# Design review of a nanobody against a phage-related protein

The target is a phage-related protein from Mycobacteriaceae.

Target sequence: MKQIAWAGRALEDLKGFPREIVQRAGYQLFLLQTGELPKGAKPMPRIGSGCLELVVNGNGTWFRLLVAPNVDADTIWVLHCFQKKTNQTAAGDIQLAQQRLRQIP

Starting nanobody, numbered sequentially along the chain: EVQLVESGGGLVQPGGSLTLSCAASGSISSILIGAWYRQAPGKKRELVAEITPDGSTEYMDSVKGRFTISRDNAKNSVYLQMNSLRAEDTAVYYCAAYVLLSDGRLGDHWGQGTLVTVSS

Here is the predicted structure of the unmutated complex.
């Protein structure tokens, strides 16, 4: 199975979410490791080829993980973890994910 | 590193009850999937029960209605309530968990097992 790697502060940001959100996010990353596509995952080509937005349900609010599963054959990169404040993903979140993707060696 | 420590095994009469506990310790952020397996002498290890983060559970057919898996996320613990025990439930019971570590790694971990003996 592919390994999980974390860009920038993505891991620390995720760890700040409610415990049930962290658990559900981890399970979606597990599904990606097995080669399955989590339900509701959305392609995010504006970030990069093959990038995905993972949706994690919460207590009346929605959390998102921006991931690059195909940077190399062995690694899934988590680029950015955030709480969606509106129905739209903010341009700043997309730009941060793009920046972090470019910084992956 | 993470260690899973089982407790609650022992000798019980048919029809009796036991509660197995599994506590995860070490550099753990979260248990993602919790599970109990069992292995009787001369038999293959088999999945008894599994619980996912949303609370969904799965059980082997022979224990449905008698066993209940549960979790306490604050304690990073998984439990197996075993009721109406039968001789065929005699086995070493193993806790297994897929976990997120504090450093972001994900992986499987196993306990060392606890013996449950059901005898008349």

All structures and outcomes here are computed predictions, not laboratory measurements.

## CDR1 and CDR2 on the helical face, CDR3 alongside

Round 1 puts Leu32Phe into the starting design, the initial reference, and predicted binding falls. In CDR1, Leu32 lies against the target's helical residues Gln23 and Gly26. The variant cannot be placed reliably, so it is only an inference that the ring fits poorly in this version of the loop.

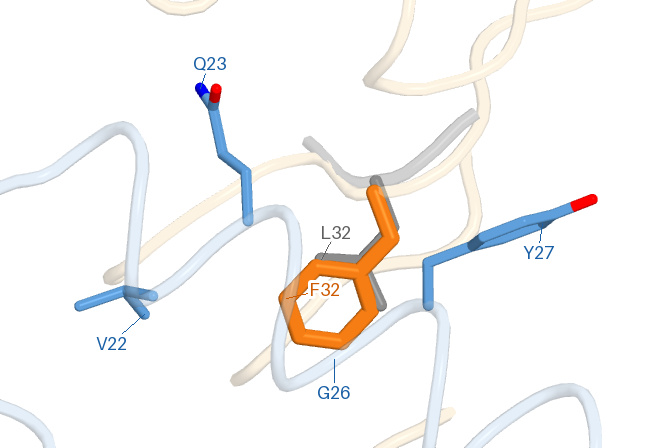
Leu32Phe, with the old side chain gray, the new one orange, and target Val22, Gln23, Gly26 and Tyr27 blue. In every panel, a dashed line is a polar contact in that particular model; a bond that most other predictions lack is treated as absent in the text.

In round 2, Pro53Ile/Ser102Asp/Leu106Val seems unfavorable to modelled binding. In the reference, Pro53 of CDR2 rests on target Gln23, Arg24 and Tyr27. In CDR3, Ser102 makes a backbone hydrogen bond to target Lys15, and Leu106 meets target Ile4. No dependable complex emerges, and the loss cannot be assigned to any one replacement.

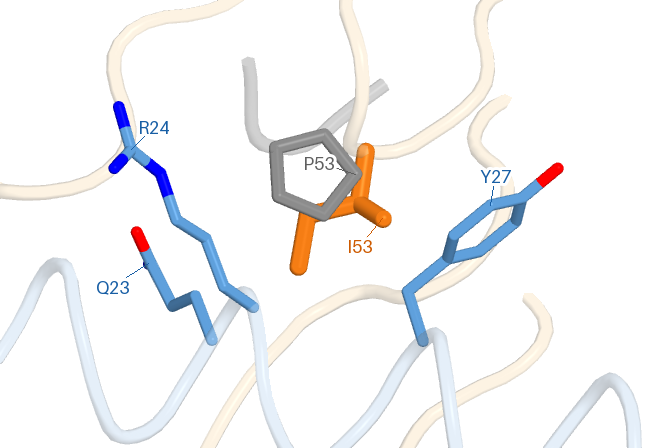
Pro53Ile beside target Gln23, Arg24 and Tyr27.

Round 3 tries Pro53Gly alone; the binder is now predicted to bind less readily. Glycine removes the ring that meets target Gln23, Arg24 and Tyr27 and frees a backbone that proline restrains. Either effect could matter, though the variant's position is too uncertain to tell.

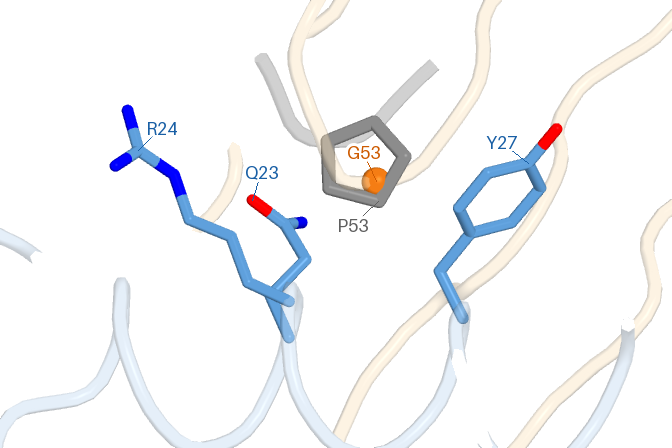
Pro53Gly with target Gln23, Arg24 and Tyr27.

## CDR1 and CDR3 between the helix and the strand

With Leu32Tyr/Leu100Ser/Leu106Ile in place in round 4, predicted binding falls sharply. The replacements put a large aromatic opposite target Gln23 and Gly26, a small polar group where Leu100 grazes target Trp6 and Val22, and a differently branched chain by target Ile4. The new contacts are unresolved, as is each replacement's share of the loss.

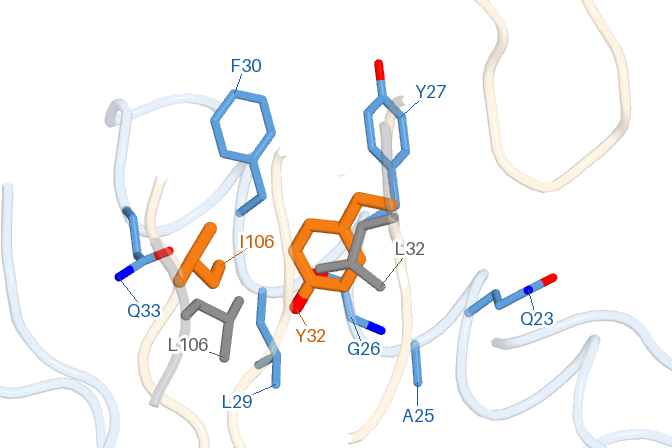
Leu32Tyr/Leu106Ile laid onto the reference pose, near target Gln23, Gly26, Tyr27 and Phe30.

Round 5's Leu32Gly/Ile33Val/Leu106Met appears unfavorable to computed binding. It trims CDR1 where Leu32 covers target Gln23 and Gly26 and where Ile33 covers target Tyr27 and Phe30, and it offers target Ile4 a more flexible partner. Lost hydrophobic surface is a plausible cause, but there is no trustworthy pose to check it against.

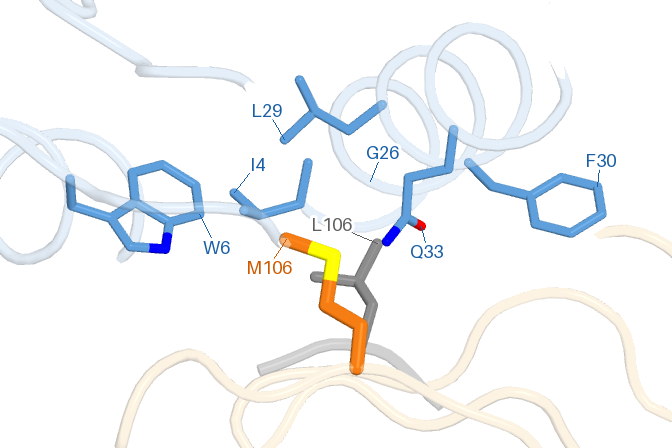
Leu106Met laid onto the reference pose, among target Ile4, Trp6, Leu29 and Phe30.

Round 6 brings Ile28Val/Tyr98Phe/Leu106Ala; the binder is expected to bind far less readily. Ile28 has no lasting target contact, whereas Tyr98 lies against target Met1 and Phe30 and hydrogen-bonds to target Gln33. Phenylalanine lacks the tyrosine hydroxyl, and alanine has much less reach toward target Ile4. Both could contribute, although the variant has no clear placement.

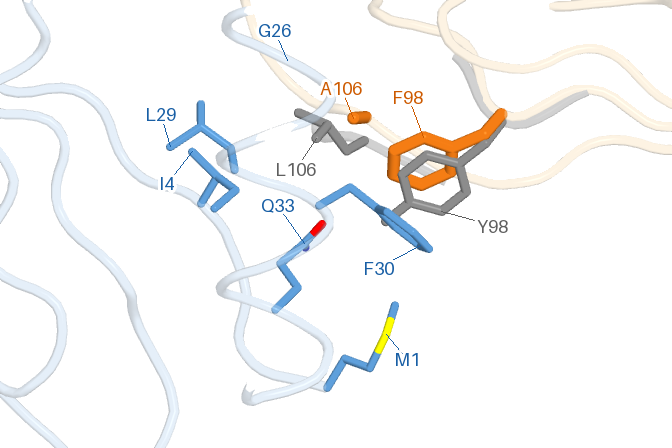
Tyr98Phe/Leu106Ala laid onto the reference pose, with target Met1, Ile4, Phe30 and Gln33.

With Tyr98Trp alone in round 7, modelled binding drops. Tryptophan stays aromatic but is bulkier and carries its hydrogen-bond donor elsewhere. Its contacts cannot be read with confidence, but the outcome suggests that the site formed by target Met1, Phe30 and Gln33 suits tyrosine better.

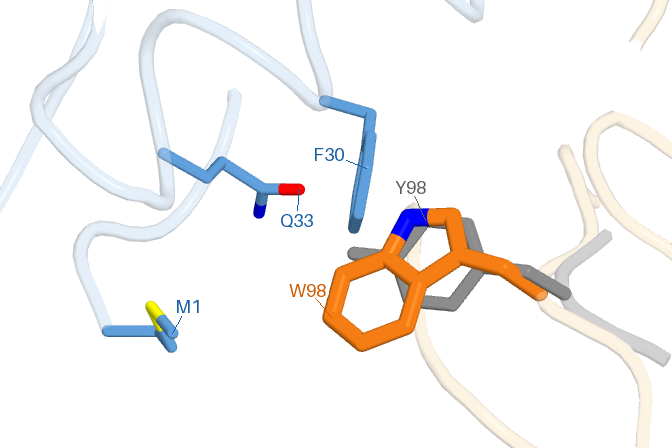
Tyr98Trp beside target Met1, Phe30 and Gln33.

In round 8, Leu32Glu/Leu100Tyr/Leu106Glu looks strongly unfavorable to predicted binding. Carboxylates replace the leucines facing target Gly26 and Ile4, while a ring replaces the light touch on target Trp6 and Val22. Burying charge against nonpolar surface is usually costly, though without a credible pose or separate replacements this remains an inference. The starting design is still the reference.

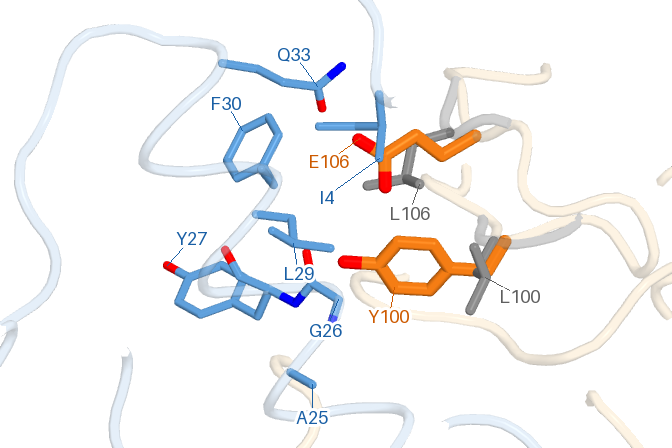
Leu100Tyr/Leu106Glu laid onto the reference pose, near target Ile4, Gly26, Leu29 and Phe30.

## CDR1 from target Lys15 to Phe30

Round 9 introduces Ser29Leu/Leu32Phe; the binder is now predicted to bind more readily, and this design becomes the reference. Ser29 only brushes target Lys15, Arg19 and Val22, whereas the new leucine settles against Lys15 and Val22. Phe32 keeps the contacts with target Gln23 and Gly26 and extends to target Tyr27 and Phe30.

Elsewhere, binder Leu106 gains contact with the target's own Leu29. Binder Ser30 loses its hydrogen bond to target Gln23, binder Asn73 its packing against that residue, and binder Tyr98 its contact with target Met1. Since Leu32Phe alone is unfavorable in round 1, Ser29Leu appears to make the difference, perhaps by giving the loop a hydrophobic anchor.

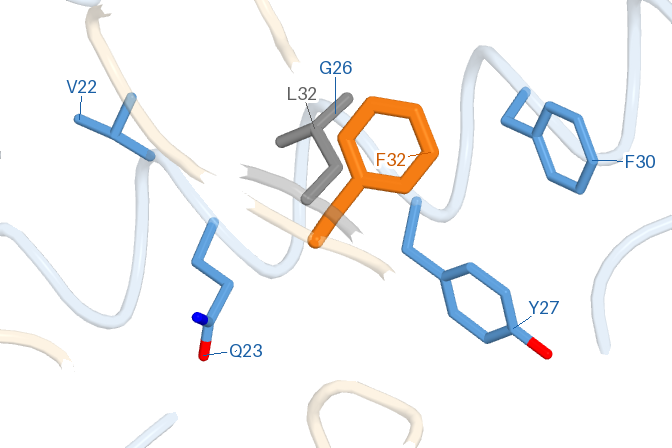
Leu32Phe with target Val22, Gln23, Gly26, Tyr27 and Phe30.

With Phe32Ser in round 10, predicted binding stays about level, and the reference keeps Phe32. Serine gives up the ring's broad coverage but still touches target Tyr27 and hydrogen-bonds to the backbone of target Gly26 and Tyr27. Binder Asn73 regains its packing against target Gln23, and binder Leu106 adds a backbone hydrogen bond to target Gln33. These gains may offset the lost surface.

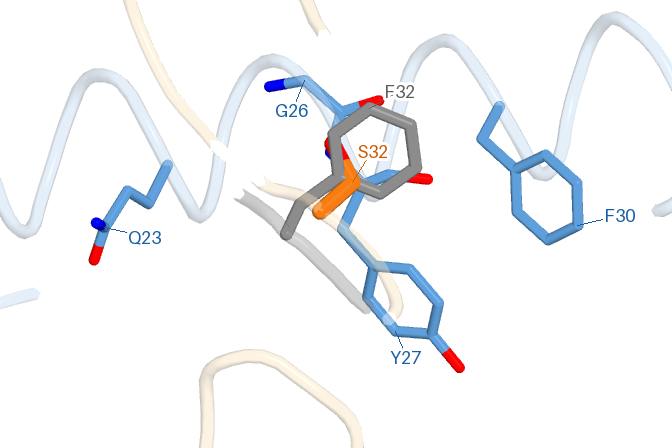
Phe32Ser facing target Gln23, Gly26, Tyr27 and Phe30.

In round 11, Ile31Phe seems inconsequential for modelled binding and is not carried forward. Ile31 makes a backbone hydrogen bond to target Gln23, which Phe31 merely skims, and binder Leu106 loses its packing against target Gln33. The ring finds no real partner, and the contacts do not explain why these losses cost so little.

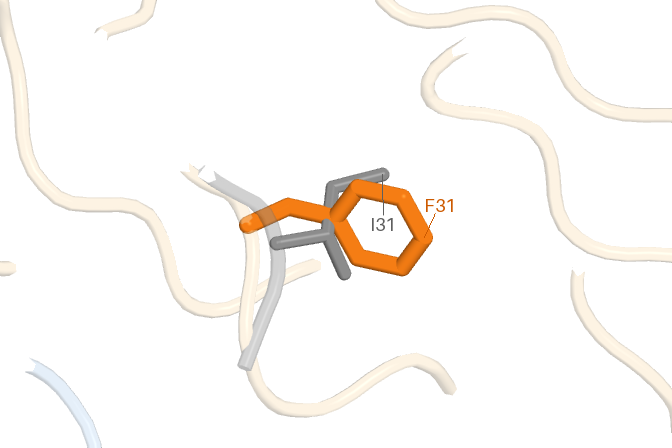
Ile31Phe, with no target residue near enough to draw.

Round 12 tries Phe32Ile/Gly104Trp; the binder is expected to bind far less readily. Isoleucine replaces the ring spanning target Gln23 to Phe30, and tryptophan replaces a CDR3 glycine whose backbone hydrogen-bonds to target Trp6. Such a close approach may leave little room for an indole, but no reliable pose results and neither replacement is isolated.

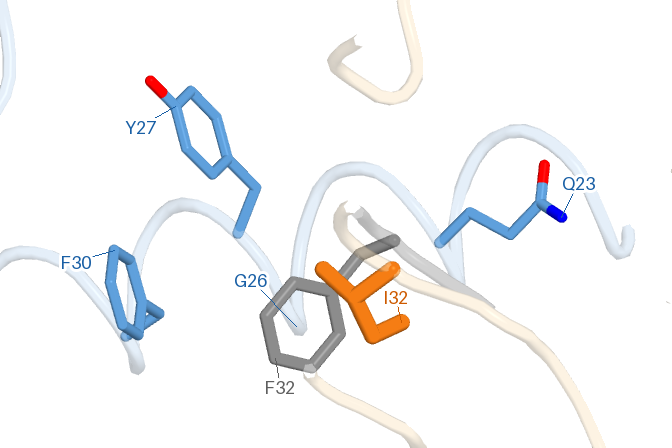
Phe32Ile beside target Gln23, Gly26, Tyr27 and Phe30.

## The patch around target Gly26 and Phe30

With Leu106Ile alone in round 13, computed binding rises, and the replacement joins the reference. Leu106 contacts target Ile4, Leu29 and Gln33; isoleucine keeps these and adds target Gly26 and Phe30. Branching nearer the backbone seems to fill the space between strand and helix better. The same replacement is part of the large loss in round 4, so a group's outcome is a poor guide to each member, particularly in a different background.

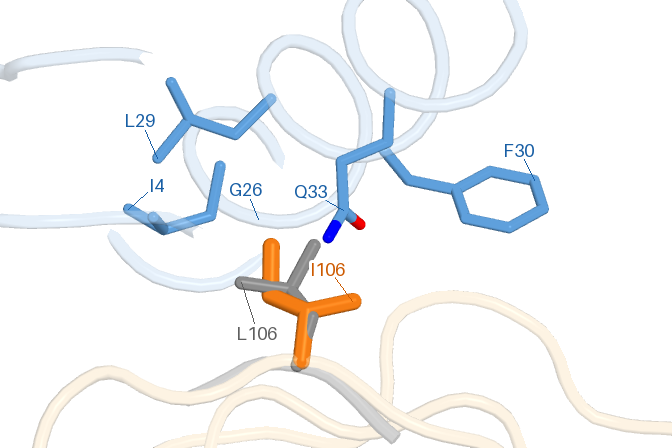
Leu106Ile among target Ile4, Gly26, Leu29, Phe30 and Gln33.

Round 14's reversion, Phe32Leu, appears to matter little for predicted binding, so Phe32 stays. Leucine holds target Gln23, Gly26 and Tyr27 but no longer reaches target Phe30, while binder Thr52 picks up contact with target Tyr27. Together with round 10, this suggests that the ring is dispensable once the binder carries Leu29.

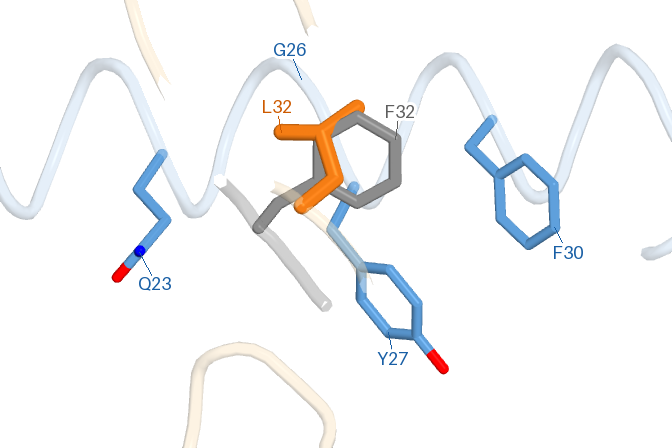
Phe32Leu with target Gln23, Gly26, Tyr27 and Phe30.

## The CDR3 tip near target Trp6 and Lys15

Round 15 brings Asp103Glu/Gly104Glu/Ile106Val; the binder is predicted to bind far less readily. Asp103 only grazes target Leu11, but Gly104 supplies the backbone hydrogen bond to target Trp6, and Ile106 bridges target Ile4 and the helix. Added bulk and charge at the glycine, or valine's shorter reach, could be responsible. The variant has no settled pose to distinguish them.

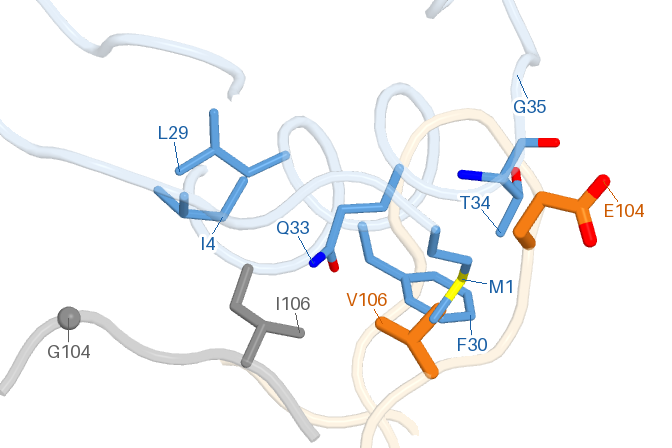
Gly104Glu/Ile106Val laid onto the reference pose, near target Met1, Ile4, Phe30 and Gln33.

With Ser102Asp alone in round 16, modelled binding rises, and the reference takes on Asp102. Both residues make the same backbone hydrogen bond to target Lys15, so the contacts do not explain the gain. A negative charge near the lysine may help, although no salt bridge is seen. The loss in round 2, which includes this replacement, may reflect its companions or the earlier background.

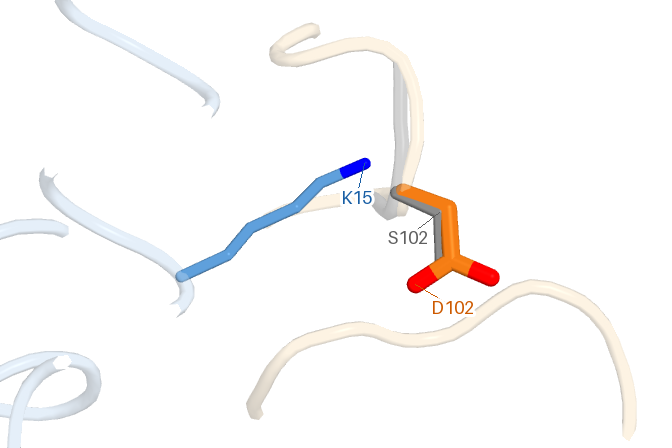
Ser102Asp beside target Lys15.

## CDR1 and CDR2 around target Tyr27

In round 17, Gly34Leu/Thr52Leu/Gly107Ser seems favorable to predicted binding, and all three enter the reference. Binder positions 34 and 107 have no persistent target contact before or after, and position 52 remains at the fringe of target Tyr27. Binder Ser30 loses packing against target Gln23, and binder Asn73 loses its hydrogen bond to it. The contacts do not account for the gain; better support of the loops is one possibility.

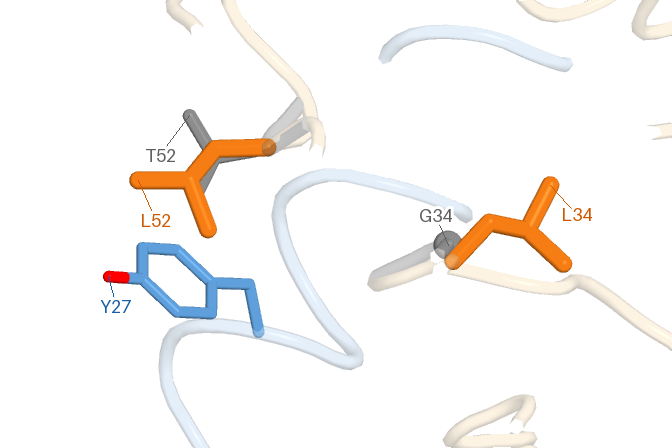
Gly34Leu/Thr52Leu with target Tyr27.

Round 18 tries Ile33Trp; the binder is expected to bind far less readily, and the reference is unchanged. Ile33 sits against target Tyr27 and Phe30, whereas tryptophan holds no steady contact. Binder Ile31 also loses its backbone hydrogen bond to target Gln23, and binder Pro53 trades packing against that residue for a backbone hydrogen bond. The indole is probably too large for the site and shifts its neighbors.

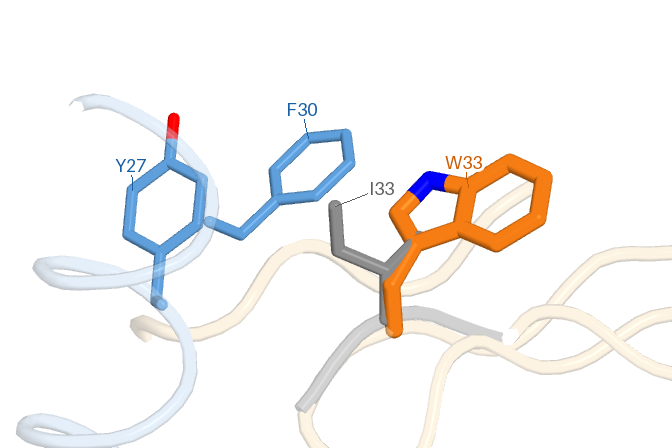
Ile33Trp beside target Tyr27 and Phe30.

## The whole interface

The best design is the reference from round 17, carrying Ser29Leu/Leu32Phe/Gly34Leu/Thr52Leu/Ser102Asp/Leu106Ile/Gly107Ser. Its predicted binding is far better than that of the starting design, and its interface is modelled with confidence.

Final nanobody: EVQLVESGGGLVQPGGSLTLSCAASGSILSIFILAWYRQAPGKKRELVAEILPDGSTEYMDSVKGRFTISRDNAKNSVYLQMNSLRAEDTAVYYCAAYVLLDDGRISDHWGQGTLVTVSS

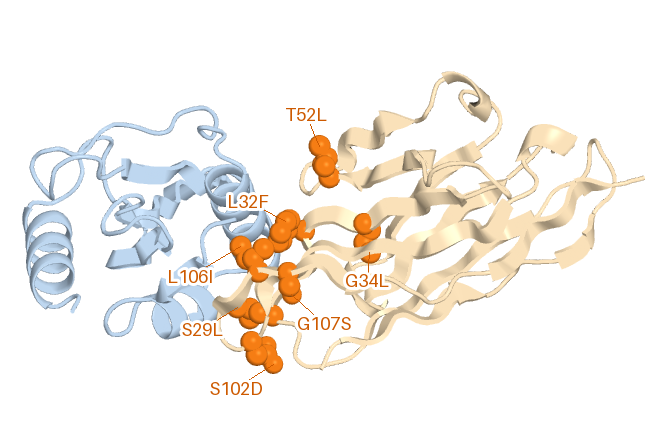
The final complex, with the target pale blue, the binder pale orange, and side chains that differ from the start as orange spheres.

The predictions favor a binder that covers this target's helical face with medium-sized hydrophobic side chains. That means leucine at binder position 29 against target Lys15 and Val22, isoleucine at 33 against target Tyr27 and Phe30, and isoleucine at 106 between target Ile4 and the helix. They also favor keeping binder Pro53 against target Gln23 and Tyr27, and binder Tyr98 against target Phe30. Binder position 32 is more tolerant: with leucine at 29, serine and leucine each do about as well as phenylalanine.

Backbone hydrogen bonds complete the modelled interface, running from binder Ile31, Asp102 and Gly104 to target Gln23, Lys15 and Trp6, respectively. Aspartate is preferred to serine at 102, while binder Leu34, Leu52 and Ser107 are supported only as a set.

The predictions argue against tryptophan at binder positions 33 and 98 and glycine at 53. Less directly, because the evidence comes from combined replacements, they also discourage a bulky or charged residue at 104 and a shorter or charged one at 106.